# Fitting a helical minibinder to riboflavin synthase

How can a small helical protein grip a surface that mixes greasy side chains, charged groups and exposed backbone? Nonpolar groups favor burial, while polar groups need partners to replace the water they lose. Bacterial riboflavin synthase poses this problem across its loops and helices. All structures and binding outcomes here are computed, not measured.

Target sequence: MFTGIIETIGRVEKVVPKGNYRQITICPEQPFSDLTIGESIAVSGPCLTVTAFEARSFTVEASQETLTVTTLAALSPGGRVNLERALRADSRLGGHMVTGHVDVVARVRAVAPVGRSLHVETELPRPYRALVVDKGSIALDGISLTVVAVADDRFAVNIIPETRRRTTWVDLKTGDRVNIEFDLIGKYLRRFLETTDGGSKLTLDSLREMGY

Starting binder, 76 residues: GSSEFFERLERIFDDMLDKAAEGEDPEEVLEEAIRELKELLEQYDDEVNEDIKELVNRQIRGLERVRDLVREERRR

Residues belong to the binder unless assigned to the target. Each round modifies the best design so far and is compared with it.

## Round 1

Q: Do Ser2 to Ile, Leu17 to Glu and Ile52 to Val make a better predicted binder?

A: No, a worse one. Leu17 lies against target Lys187, Tyr188 and Arg191, whereas Glu only grazes Tyr188. Val52 loses target Ala89, which Ile2 still touches. Reduced nonpolar contact may explain the decline.

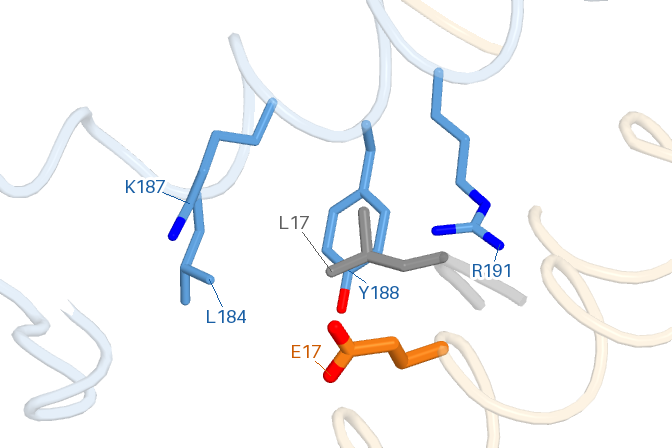
Leu17 to Glu near target Lys187, Tyr188 and Arg191, with the old side chain gray, the new orange and the target blue. Throughout, dashed lines are the polar contacts of just the one model drawn; only those that persist from model to model count as bonds in the text.

## Round 2

Q: Is the variant with Phe13 to Trp, Asp51 to Asn and Gln59 to Ile predicted to bind more strongly?

A: No, far more weakly. No reliable pose emerges, leaving the cause open. Bulkier Trp may not fit where Phe13 meets target Met97 and Leu184.

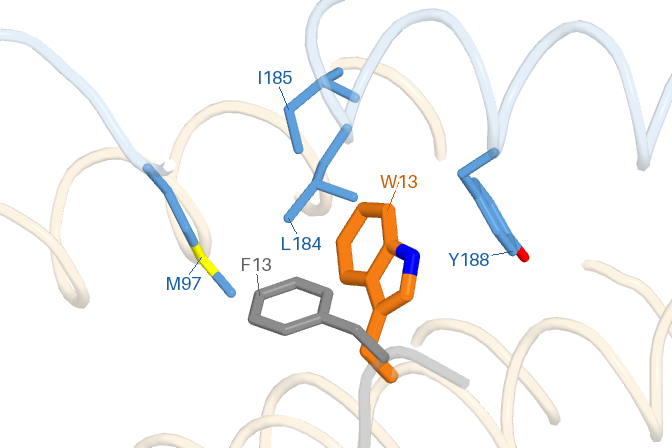
Phe13 to Trp beside target Met97, Leu184 and Tyr188.

## Round 3

Q: Could you tell me whether Phe6 to Tyr, Gly62 to Ala and Val66 to Thr improve predicted affinity?

A: No, it drops sharply, and the binder's placement is uncertain. Two mutations bring hydroxyls to packed positions, which may be costly: Phe6 rests on target Leu87 and Arg88, and Val66 on target Leu189.

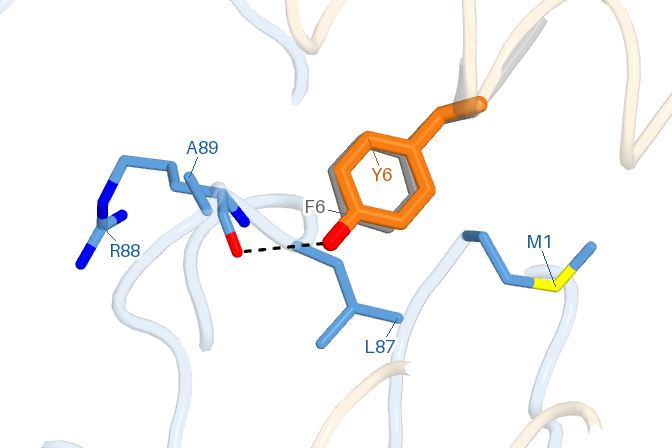
Phe6 to Tyr beside target Leu87 and Arg88.

## Round 4

Q: Does the variant with Phe13 to Ala, Met16 to Pro and Glu73 to Ala lose predicted affinity?

A: No, it gains, and all three carry forward. Ala13 gives up packing on target Met97 and Leu184, but its backbone hydrogen-bonds to target Tyr188. Pro16 keeps that tyrosine and adds target Phe192, while Ala73 makes little contact. Smaller side chains may let the first helix settle closer.

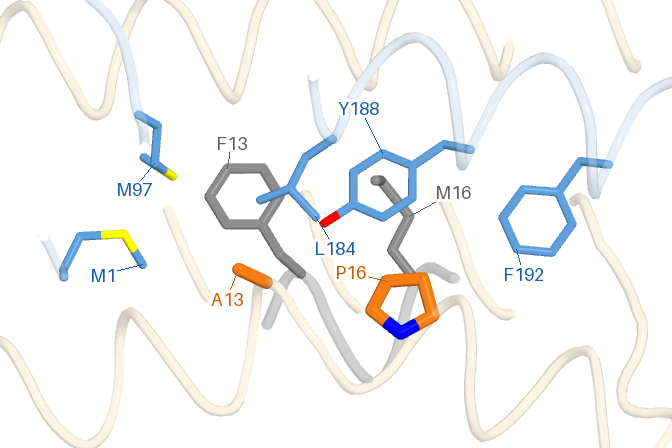
Phe13 to Ala and Met16 to Pro near target Met97, Tyr188 and Phe192.

## Round 5

Q: Do Leu9 to Met, Ile12 to Leu and Val48 to Ser make a better predicted binder?

A: No, a worse one. Positions 9 and 12 keep their contacts. Ser48, however, lets go of target Ala89, and neighboring Asn49 loses its backbone hydrogen bond there, suggesting a loosened binder loop.

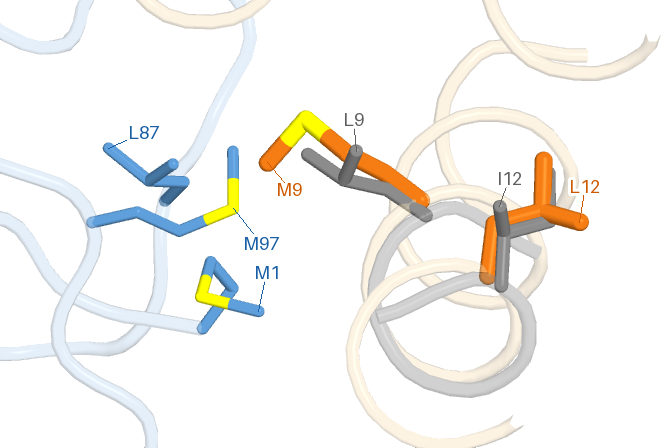
Leu9 to Met and Ile12 to Leu near target Met1 and Met97.

## Round 6

Q: Is the variant with Asp14 to Gly and Pro16 to Asp predicted to bind more strongly?

A: No, more weakly. Asp16 abandons target Tyr188 and Phe192, and the Ala13 hydrogen bond disappears. A carboxylate probably suits these rings poorly, and Gly14 may destabilize the helix.

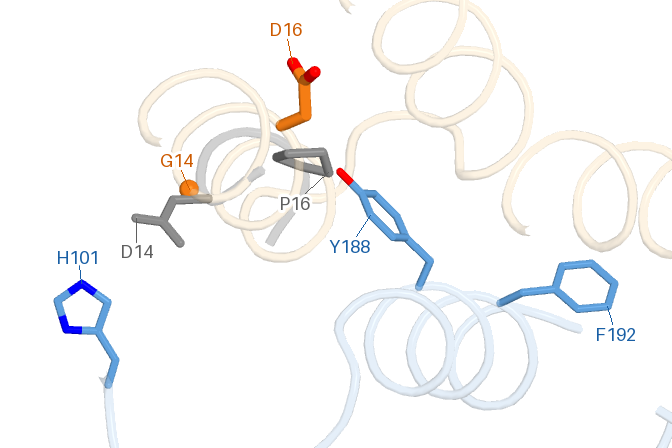
Pro16 to Asp and Asp14 to Gly near target His101, Tyr188 and Phe192.

## Round 7

Q: Could you tell me whether Leu17 to His, Val66 to Ile and Leu69 to Met improve predicted affinity?

A: No, it falls steeply. The pose shifts: Ile66 and Met69 reach target Tyr212, but His17 has no stable contact and Ala13 loses its hydrogen bond. As in round 1, a more polar residue 17 may be the problem.

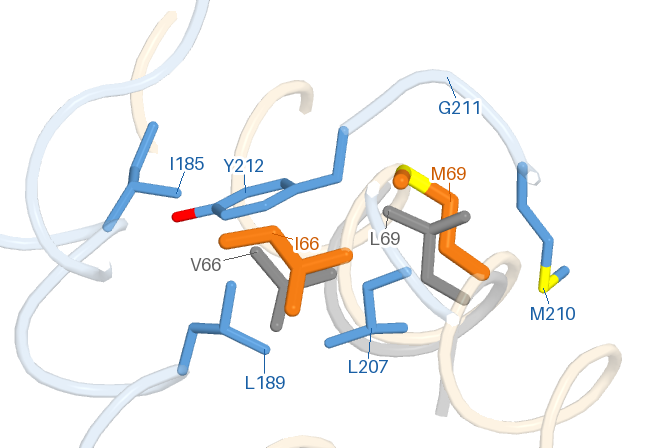
Leu69 to Met and Val66 to Ile near target Leu189, Met210 and Tyr212, with the old binder overlaid on the new pose.

## Round 8

Q: Does the variant with Leu63 to Ile and Leu69 to Ile lose predicted affinity?

A: No, it gains, and both are kept. Ile63 stays on target Tyr188, while Ile69 adds target Leu189 and Leu193 to the existing Met210 contact. Branching nearer the backbone may fit this greasy patch better.

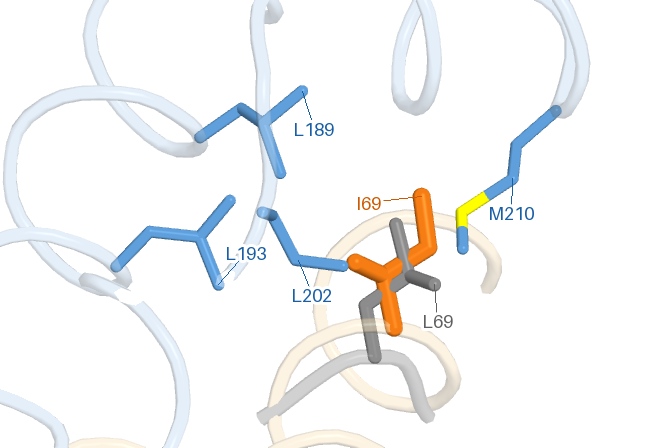
Leu69 to Ile among target Leu189, Leu193 and Met210.

## Round 9

Q: Do Leu9 to Ile, Leu55 to Pro and Arg74 to Asp make a better predicted binder?

A: No, a far worse one. Pro55 forfeits leucine's packing on target Leu93, His96 and Met97, and may distort the third helix. Ile9 also loses Met97, and Asp74 only brushes target Thr196.

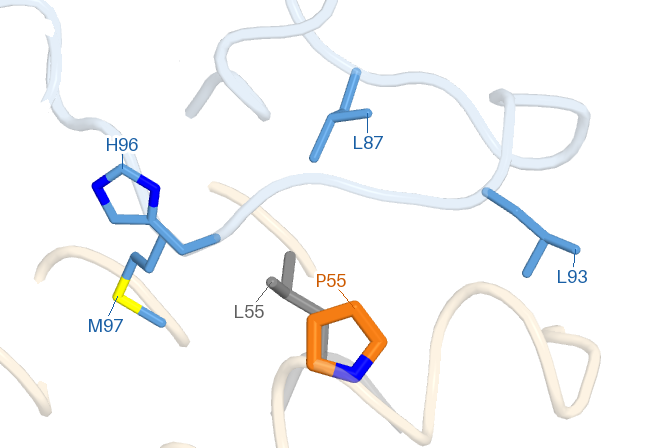
Leu55 to Pro near target Leu93, His96 and Met97.

## Round 10

Q: Is the variant with Leu9 to Asn and Asp51 to Glu predicted to bind more strongly?

A: No, much more weakly. Polar Asn9 loses target Met97, plausibly a poor partner for an amide. Glu51 keeps the hydrogen bond to the backbone of target Leu93 but loses the salt bridge with target Arg92.

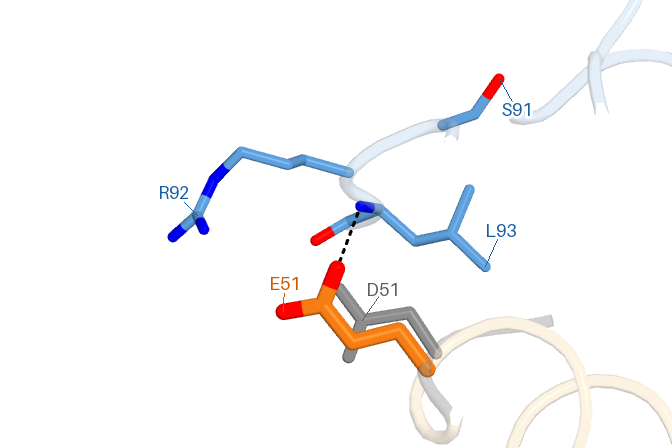
Asp51 to Glu beside target Arg92 and Leu93.

## Round 11

Q: Could you tell me whether Glu10 to Asp and Pro16 to Gln improve predicted affinity?

A: No, it drops sharply, with no dependable pose to explain why. Shorter Asp might miss target Met1, and Gln might lose proline's fit against target Tyr188 and Phe192.

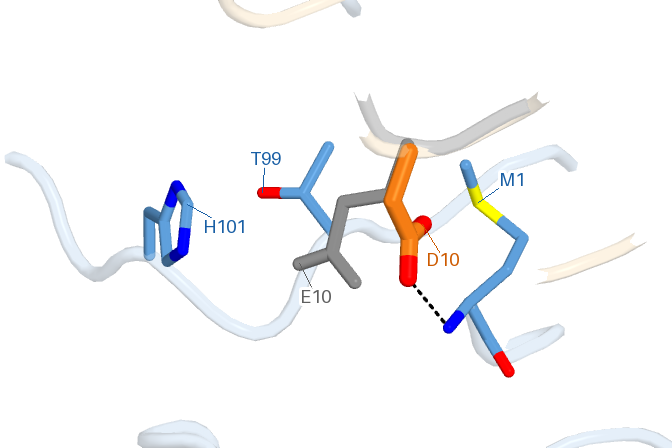
Glu10 to Asp near target Met1, Thr99 and His101.

## Round 12

Q: Does the variant with Leu55 to Phe and Gln59 to Leu lose predicted affinity?

A: No, it is roughly preserved, but neither is kept. Phe55 adds target Leu87 to leucine's contacts, while Leu59 retains target Met97 and loses Ile185. These changes may offset each other.

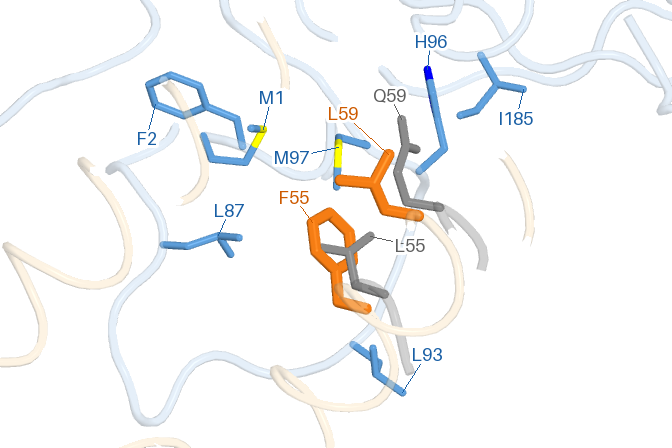
Leu55 to Phe and Gln59 to Leu near target Leu87, Met97 and Ile185.

## Round 13

Q: Do Ala20 to Gly, Asp51 to Ser and Gln59 to His make a better predicted binder?

A: Yes, and all three carry forward. His59 keeps target Met97 and Ile185, adds Leu184 and Tyr188, and hydrogen-bonds to that tyrosine. Its polar ring may outweigh Gly20's reduced packing and Ser51's loss of both salt bridge and hydrogen bond.

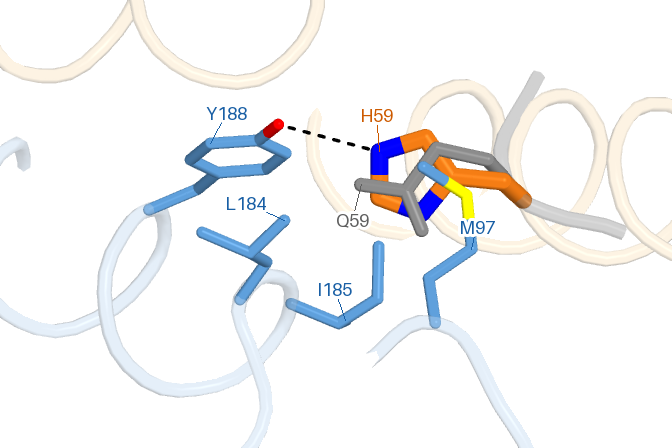
Gln59 to His among target Met97, Leu184, Ile185 and Tyr188.

## Round 14

Q: Is the variant with Pro16 to Phe, Leu55 to Phe and Ala73 to Gln predicted to bind more strongly?

A: No, far more weakly. Phe55 stays packed and Gln73 reaches target Leu202, but Phe16 leaves target Tyr188 and Phe192, and Ala13's hydrogen bond goes. With Phe55 tolerated in round 12, suspicion falls on position 16, where greasiness alone seems insufficient.

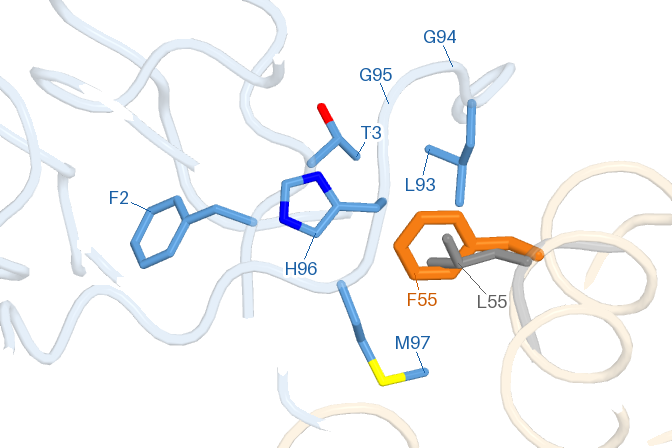
Leu55 to Phe near target Thr3, Leu93, His96 and Met97.

## Round 15

Q: Could you tell me whether Ile52 to Leu and Gly62 to Tyr improve predicted affinity?

A: No, it falls steeply. Leu52 adds target Ala89, and Tyr62 presses on target Ile185 and Tyr212, while His59 loses Ile185. Crowding is possible, but the contacts do not explain so large a drop.

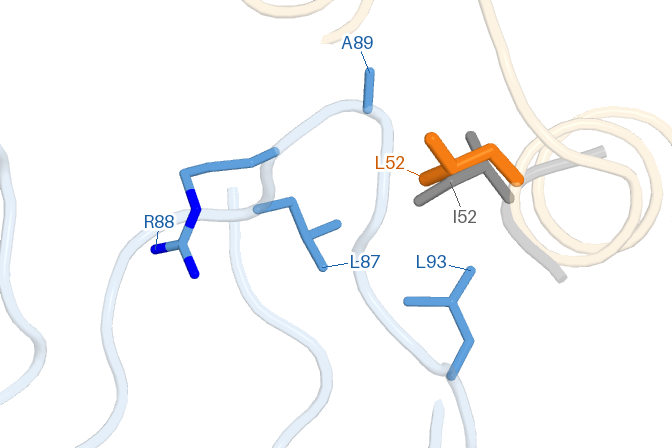
Ile52 to Leu beside target Ala89 and Leu93.

## Round 16

Q: Does the variant with Phe6 to Leu, Gly20 to Pro and Arg65 to Glu lose predicted affinity?

A: No, it holds about steady, and none is adopted. Leu6 retains only target Leu87, Pro20 makes little contact, and Glu65 lacks arginine's hydrogen bond to target Tyr212. New hydrogen bonds, including from the binder backbone to target Arg191, may compensate.

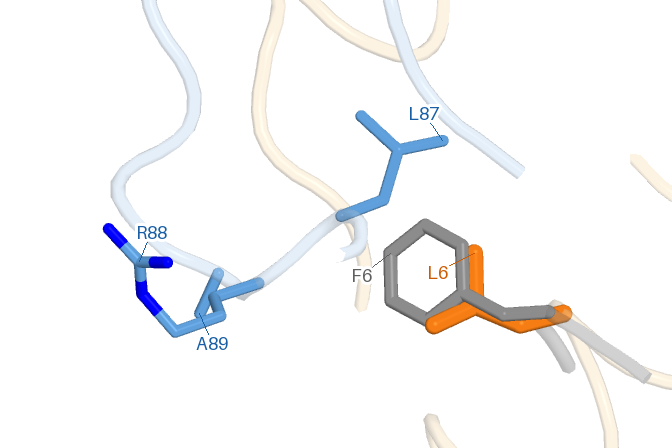
Phe6 to Leu beside target Leu87, Arg88 and Ala89.

## Round 17

Q: Do Phe6 to Gln, Val66 to Tyr and Ala73 to Thr make a better predicted binder?

A: No, a worse one. Gln6 hydrogen-bonds to the backbone of target Leu87 but loses Arg88 and Ala89. Tyr66 adds target Phe192 and Leu202, and Thr73 meets target Lys201. Yet Ile69 loses target Leu189, so the larger ring may disturb neighboring packing.

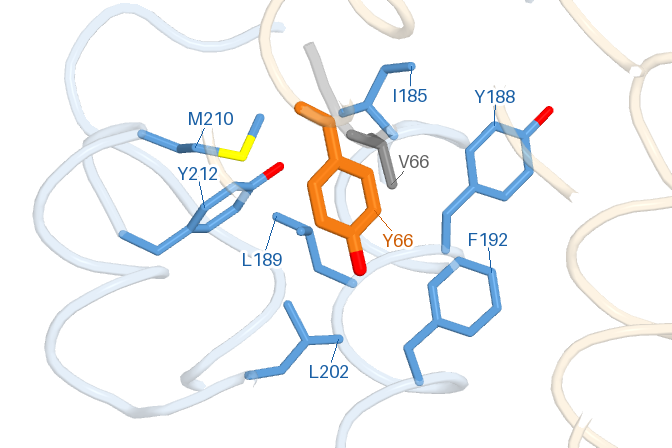
Val66 to Tyr among target Tyr188, Leu189, Phe192 and Leu202.

## What does this target want from a binder?

The best design combines rounds 4, 8 and 13. It has a confidently modelled interface and is predicted to bind far better than the start.

Final binder: GSSEFFERLERIADDPLDKGAEGEDPEEVLEEAIRELKELLEQYDDEVNESIKELVNRHIRGIERVRDIVREARRR

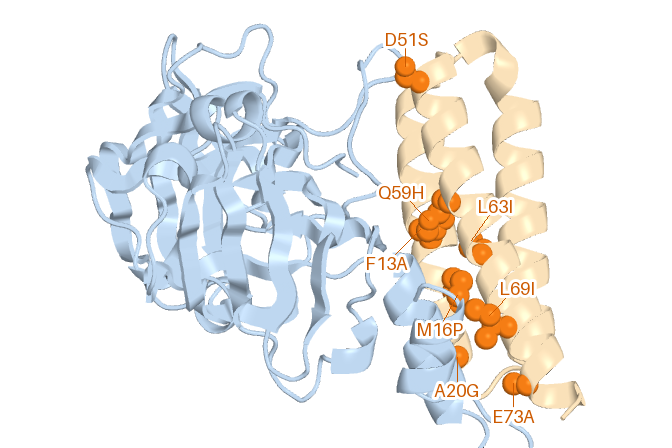
The final complex, with the target pale blue, the binder pale orange and side chains that differ from the start as orange spheres.

Mutations come in groups, so individual preferences are inferred. The predictions favor surrounding target Tyr188 with compact Ala13 and Pro16, nonpolar Leu17, Ile63 and Val66, and a His59 that both packs and hydrogen-bonds. Ile69 suits the greasy patch at target Leu189 and Met210, while Pro26, Val29 and Leu30 cover target Phe192.

Along the target's loops, they favor hydrophobic side chains at binder positions 6, 9, 52 and 55, with Asn49 and Arg58 hydrogen-bonding to exposed backbone. The salt bridge at position 51 appears dispensable.

They disfavor polar residues at 9 and 17, proline at 55, charged, polar or bulky replacements for Pro16, and enlargement at 62 or 66. Added contacts alone do not ensure stronger predicted binding.